A minibinder against the Mesorhizobium ribosomal protein S18 acetylase RimI

Target sequence: MFVRTASERDLPEASRLIGESLHAAYDAIYGADMVDGIARALYSRAALKTAIGRPLSEFLVADDGVAIAGVAFAAAPDDNDRVVDVLGLYVLPALQGRGIGGMLLQELEESFFETERIRLEVDARNLRALGFLEGEGYERKGERREEVLQATLVTLDKSLV

Starting binder, 63 residues: MKKEEKTSEEIVKEIIEFLKEHRSDKKSIKKLAAFLELKARNGGSAEYFQAALDELKEEAKKK

The site centres on a hydrophobic helical face formed by target Y30, M34, I38 and L42, bordered by target V148, L149 and L153 and by polar S44, R54, E121 and R144. The binder meets it with its second and third helices. All structures here are computed, and every effect on binding is a model's judgement of the interface, not a measurement. Each mutant is built on the baseline, the best design so far, and edited positions always belong to the binder.

Mutant 1 has F to R at position 35, L to I at 36 and S to A at 45. Binder F35 lies across target Y30, M34, I38, L42 and L149, binder L36 meets target A41 and L42, and binder S45 grazes target T50 and R54. For predicted binding, the set is harmful. No reliable pose emerges, possibly because arginine puts a charge into the hydrophobic face.

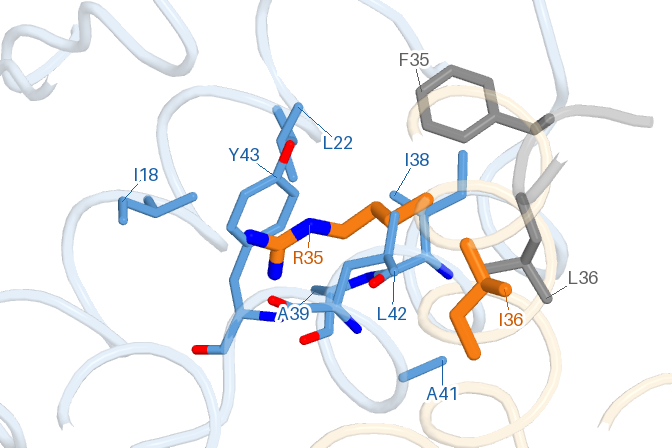
F to R at 35 and L to I at 36, overlaid on the baseline pose near target I38, A41 and L42, with old side chains gray, new ones orange and target residues blue. Here and below, any dashes link polar atoms that lie close in one sampled model; the description keeps to bonds found in a majority of the models.

Mutant 2 has L to A at position 36 and F to L at 49. Both old residues touch target L42, and the leucine also meets target A41. The computed verdict is reduced binding. The placement is uncertain, but smaller side chains may leave target L42 poorly covered.

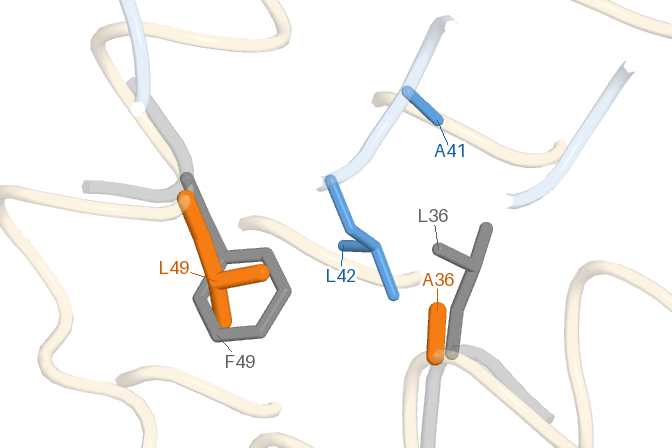
L to A at 36 and F to L at 49, with target A41 and L42.

Mutant 3 has L to A at position 38, G to K at 43 and Y to M at 48. The leucine touches target L153, the glycine backbone hydrogen-bonds to target R54, and the tyrosine bonds to the target L42 backbone while lying against target L42, A47 and A51. Here the edits lower predicted binding. The model settles on no pose, and lost packing, a lost hydrogen bond or a strained loop could each contribute.

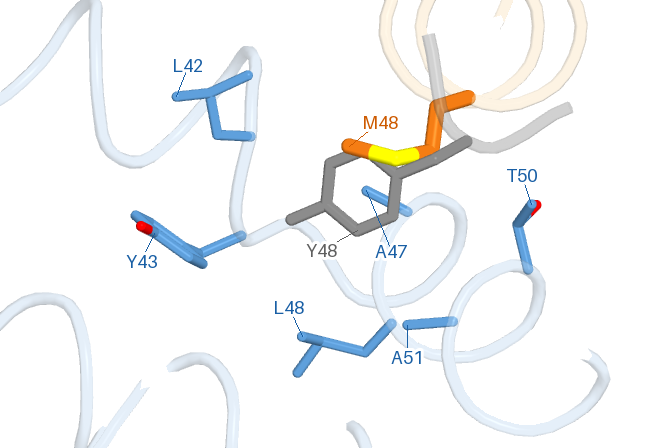
Y to M at 48, with target L42, A47 and A51.

Mutant 4 has K to R at position 31 and A to I at 51, where the old residues touch target M34 and A46 respectively. The prediction: a worse binder. Without a dependable pose, crowding by the larger side chains is only a guess.

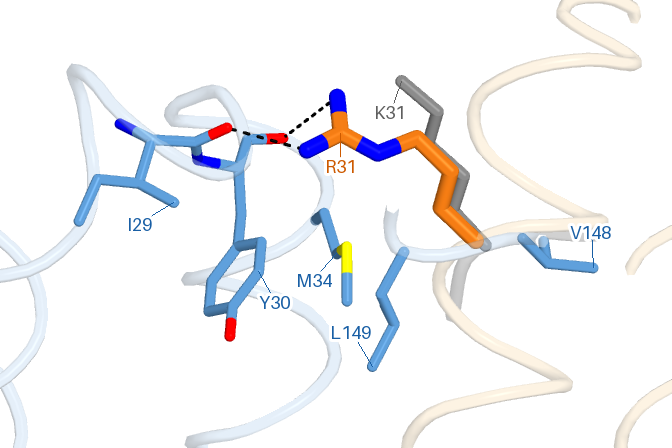
K to R at 31, with target Y30, M34 and L149.

Mutant 5 has F to R at position 35 and L to F at 38, replacing the ring on the hydrophobic face and the leucine on target L153. Once these are introduced, the modelled interaction weakens. As in mutant 1, the pose is unresolved, which casts suspicion on the shared arginine without isolating it.

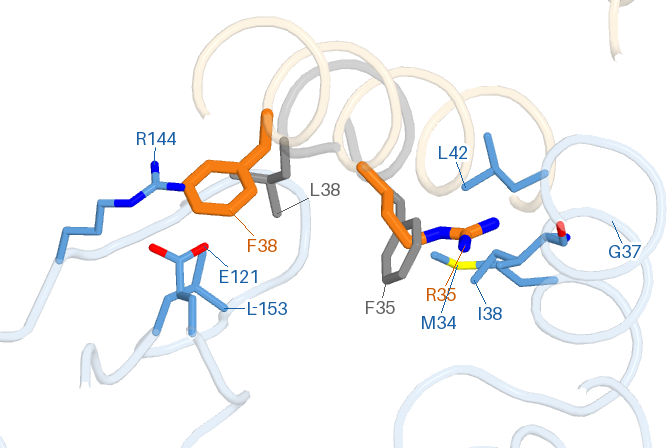
F to R at 35 and L to F at 38, overlaid on the baseline pose near target M34, I38 and L153.

Mutant 6 has R to D at position 41 and E to H at 47. The arginine sits near the like charge of target R144, and the glutamate rests on target T50. In predicted binding, this is a step backward from the baseline. Reversing the charge looks sensible, but there is no trustworthy structure to explain the result.

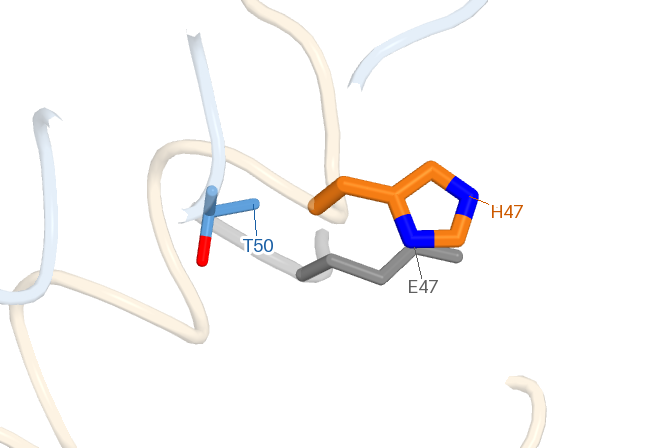
E to H at 47, with target T50.

Mutant 7 has K to N at position 31 and A to V at 51, changing the contacts with target M34 and A46. For binding to the target, the pair is predicted to be harmful. The pose is again uncertain. Valine, like isoleucine in mutant 4, is beta-branched and may suit the helix less than alanine.

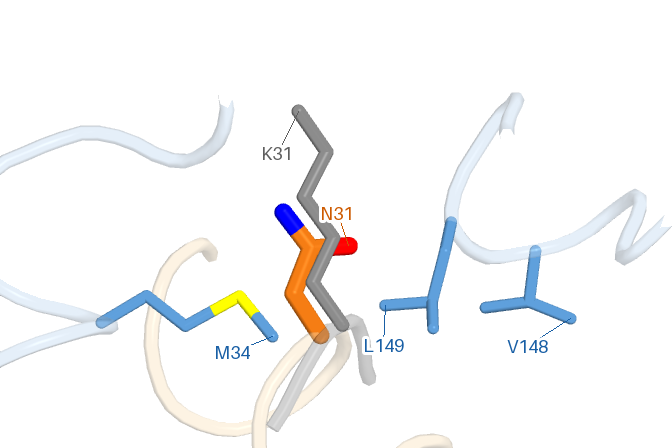
K to N at 31, with target M34, V148 and L149.

Mutant 8 has L to M at position 32, L to P at 38 and E to F at 55. Binder L32 touches target G37 and I38, binder L38 touches target L153, and binder E55 hydrogen-bonds to target S44 and the target A46 backbone. The verdict is reduced predicted binding. No firm pose results, and proline plausibly disrupts the second helix.

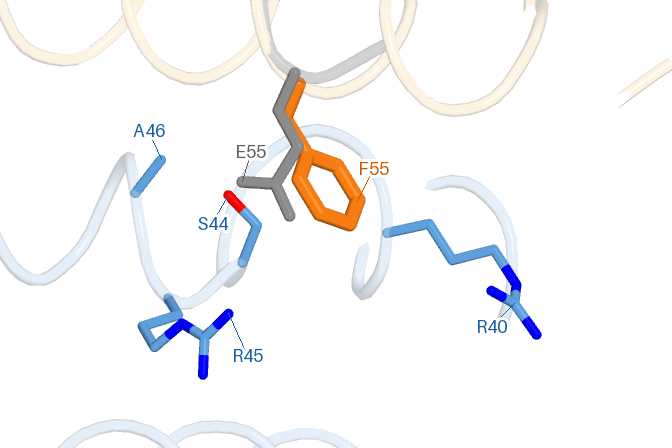
E to F at 55, overlaid on the baseline pose near target S44 and A46.

Mutant 9 has K to G at position 31, L to F at 36 and E to H at 55. The lysine touches target M34, the leucine target A41 and L42, and the glutamate target S44 and A46. Here the edits raise predicted binding greatly, and all enter the baseline. Binder F36 now reaches target I38 as well, G31 only brushes the target, and H55 rests on target S44 without the old hydrogen bonds. Binder D25 and S28 gain contact with target D33 and M34, while some contacts with target V148, L149 and A51 go. Removing the lysine may let the helix settle closer as the ring fills hydrophobic space, though no edit is isolated.

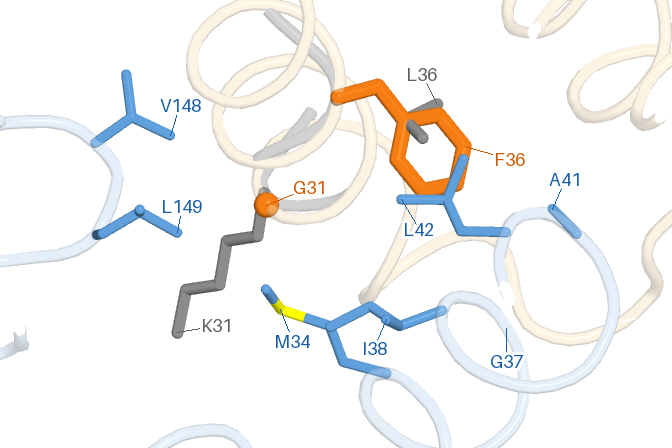
L to F at 36 and K to G at 31, with target M34, I38, A41 and L42.

Mutant 10 has S to V at position 28 and L to V at 38, where the old residues touch target M34 and L153 respectively. The prediction: a better binder, and the new baseline. Binder V28 lies against target D33 and M34, and binder V38 keeps target L153, although binder R23 and D25 lose contacts with target D33, and binder E47 with target T50. A nonpolar partner for the target methionine is a plausible source of the gain.

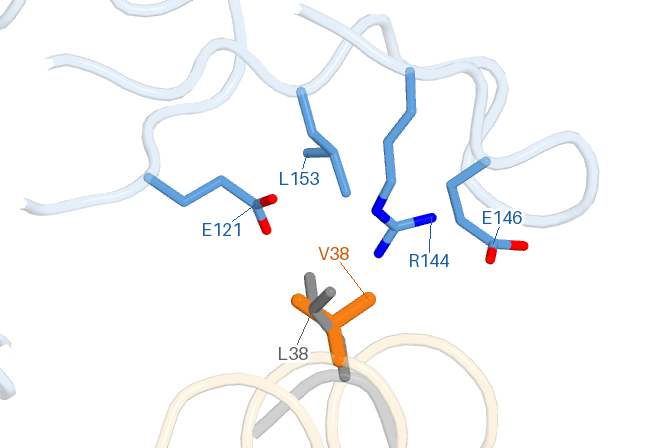
L to V at 38, with target E121, R144 and L153.

Mutant 11 has G to K at position 31, Y to W at 48 and H to E at 55. The glycine skims target M34, V148 and L149, the tyrosine sits by target L42 and A47, and the histidine meets target S44. With these edits in place, the computed interaction weakens. Binder W48 keeps the hydrogen bond to the target L42 backbone and adds target Y43. Binder K31 presses on target M34 and L149, and binder E55 hardly reaches the target. Undoing part of mutant 9 may be the cost.

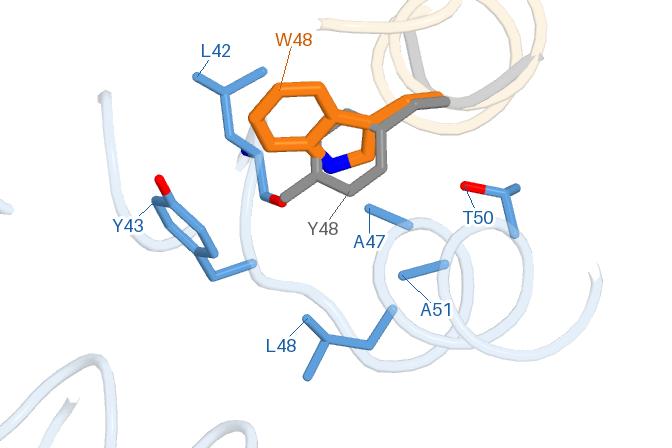
Y to W at 48, with target L42, Y43 and A47.

Mutant 12 has L to V at position 32 and R to Q at 41. The leucine covers target M34, G37 and I38, and the arginine lies near target R144. In predicted binding, this is a large step backward. No reliable pose remains. Valine may be too short to reach the surface at target G37, or the arginine may matter despite its charge, as mutant 6 also hints.

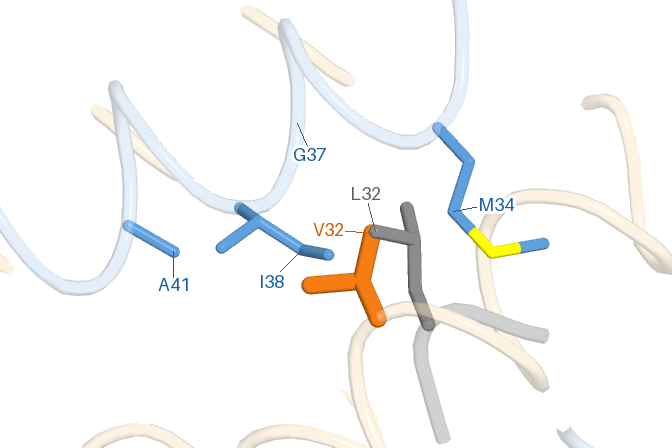
L to V at 32, with target M34, G37 and I38.

Mutant 13 has E to N at position 5 and Y to W at 48. The glutamate has no lasting target contact, and the tyrosine bonds to the target L42 backbone. For predicted binding, the pair is beneficial, and both edits join the baseline. Binder W48 keeps that bond and lies against target L42, Y43 and A47, while binder A51 leaves target A46. Since binder N5 stays off the interface, the broader ring is the likelier cause, perhaps outweighed in mutant 11 by the accompanying edits.

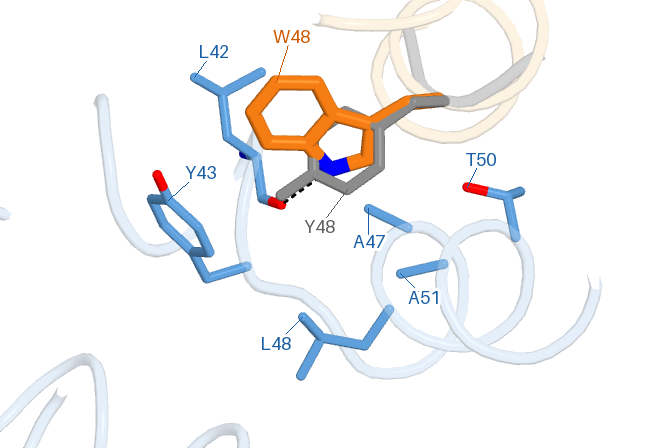
Y to W at 48, with target L42, Y43, A47 and A51.

Mutant 14 has R to I at position 23 and F to M at 35. The arginine grazes target D33, and the phenylalanine spans target Y30, M34, I38 and L42. The modelled verdict is reduced binding. Binder I23 makes no steady contact, and binder M35 misses target L42. Binder K39 gains target L42 and Y43, but binder E59 loses its salt bridge to target R40. Methionine probably covers this face less well than a ring.

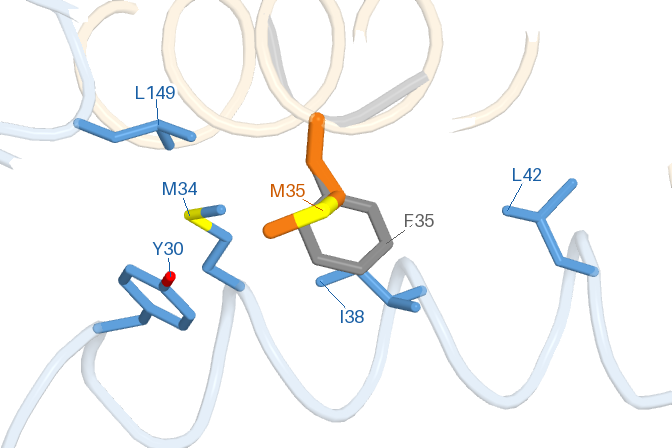
F to M at 35, with target Y30, M34, I38 and L42.

Mutant 15 has G to R at position 31, F to Y at 35 and G to L at 44. Binder G31 skims target M34, binder F35 covers the hydrophobic face, and binder G44 brushes target R54 and L87. Here the edits keep predicted binding about steady, and the baseline stays. Binder R31 bonds to the target Y30 backbone, Y35 adds target L149, and L44 meets target L42 and L87. Binder W48 loses its packing against target L42, so gains and losses may cancel.

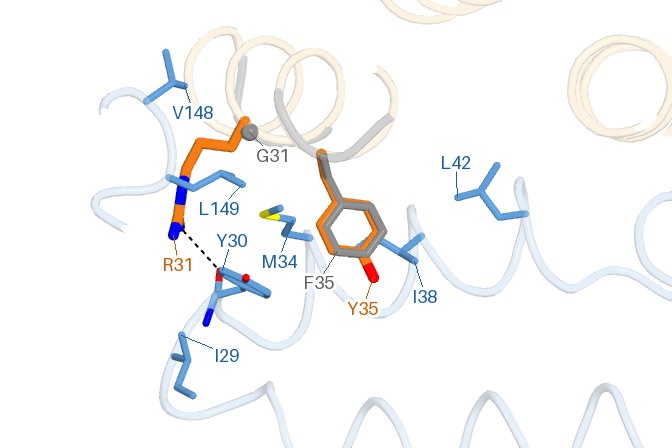
F to Y at 35 and G to R at 31, with target Y30, M34 and L149.

Mutant 16 has L to F at position 19 and S to T at 45. The leucine has no regular target contact, and the serine just reaches target R54. The prediction: a worse binder. Binder F19 now touches target G37 and T45 rests on target R54, with further contacts gained along the third helix. These additions do not explain the decline.

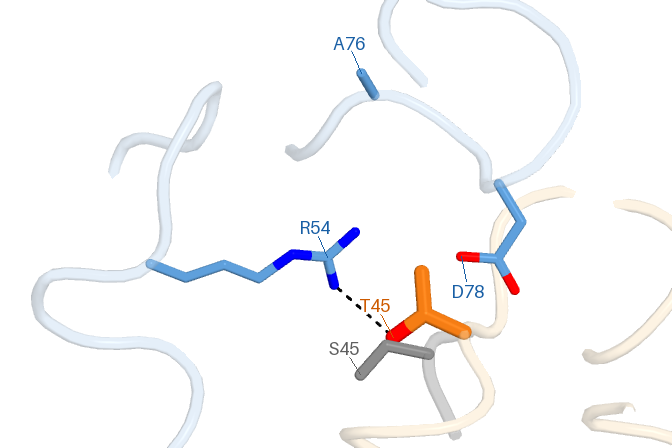
S to T at 45, with target R54, A76 and D78.

Mutant 17 has K to E at position 30 and G to V at 44. The lysine grazes target V148, and the glycine target R54 and L87. Once they are replaced, the predicted interaction persists essentially unaltered, and the baseline is kept. Both new residues remain marginal, which may explain the tolerance, although packing around target L42 rearranges.

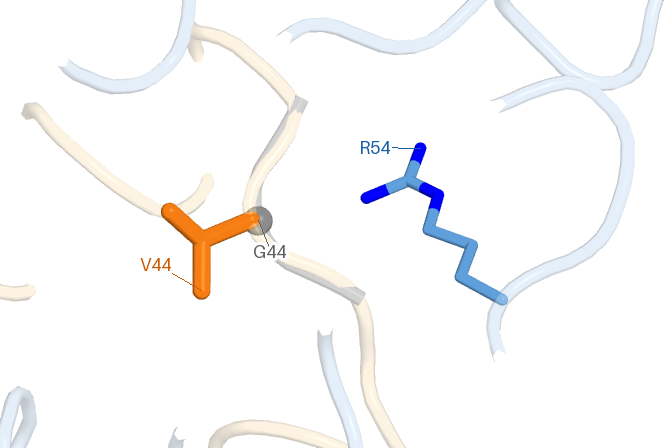
G to V at 44, with target R54.

Mutant 18 has F to L at position 36 and H to D at 55, where the old residues touch target L42 and S44 respectively. In computed binding, this falls far behind the baseline. Binder L36 still meets target L42 and D55 hydrogen-bonds to target S44, but binder V28 loses target M34, and binder A52 and L56 lose target A41. One or both rings may help seat the helices.

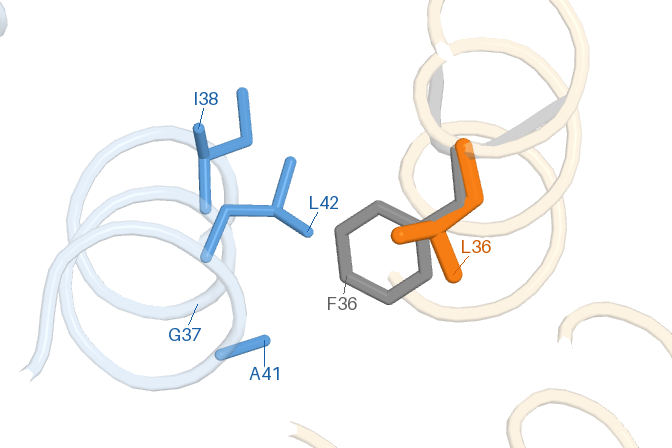
F to L at 36, with target I38, A41 and L42.

Mutant 19 has V to R at position 28, A to W at 52 and L to K at 56. The valine touches target D33 and M34, and the others touch target A41. For binding, the set is predicted to be very harmful. The model finds no convincing pose, probably because bulk and charge disrupt close nonpolar contacts.

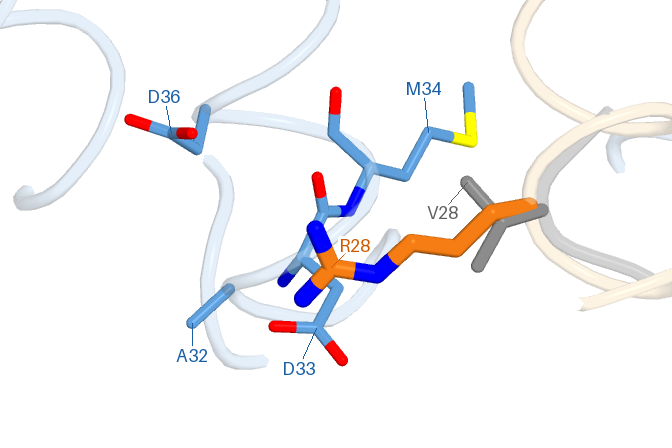
V to R at 28, overlaid on the baseline pose near target D33 and M34.

The best design is mutant 13, predicted to bind far better than the start and with a confidently modelled interface. It carries E to N at 5, S to V at 28, K to G at 31, L to F at 36, L to V at 38, Y to W at 48 and E to H at 55.

Final sequence: MKKENKTSEEIVKEIIEFLKEHRSDKKVIKGLAAFFEVKARNGGSAEWFQAALDHLKEEAKKK

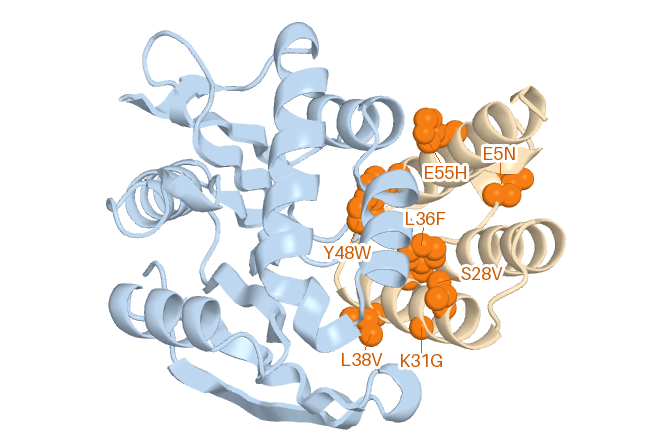
The final complex, with the target pale blue, the binder pale orange and side chains that differ from the start as orange spheres.

The predictions favor a binder that covers target M34, I38 and L42 with nonpolar side chains: valine at binder position 28, leucine at 32 and aromatic rings at 35, 36 and 49. At 48 they favor tryptophan, which combines broad packing with a hydrogen bond to the target backbone. Binder A34 and V38 cover target V148, L149 and L153, and binder A52 and L56 close over target A41. Glycine at 31 and histidine at 55 belong to the favored combination, though neither is tested alone. Around this core, binder N42, the G43 backbone and E59 pair with target E121, R54 and R40 respectively.

The predictions disfavor designs that put charge at binder positions 28, 35 or 56, shrink 32 or 36, enlarge 51 or 52, or place proline in the second helix. Designs replacing binder R41 also fare worse, despite its nearness to target R144. All of these preferences come from combined edits, and extra contacts at the rim do not by themselves improve predicted binding.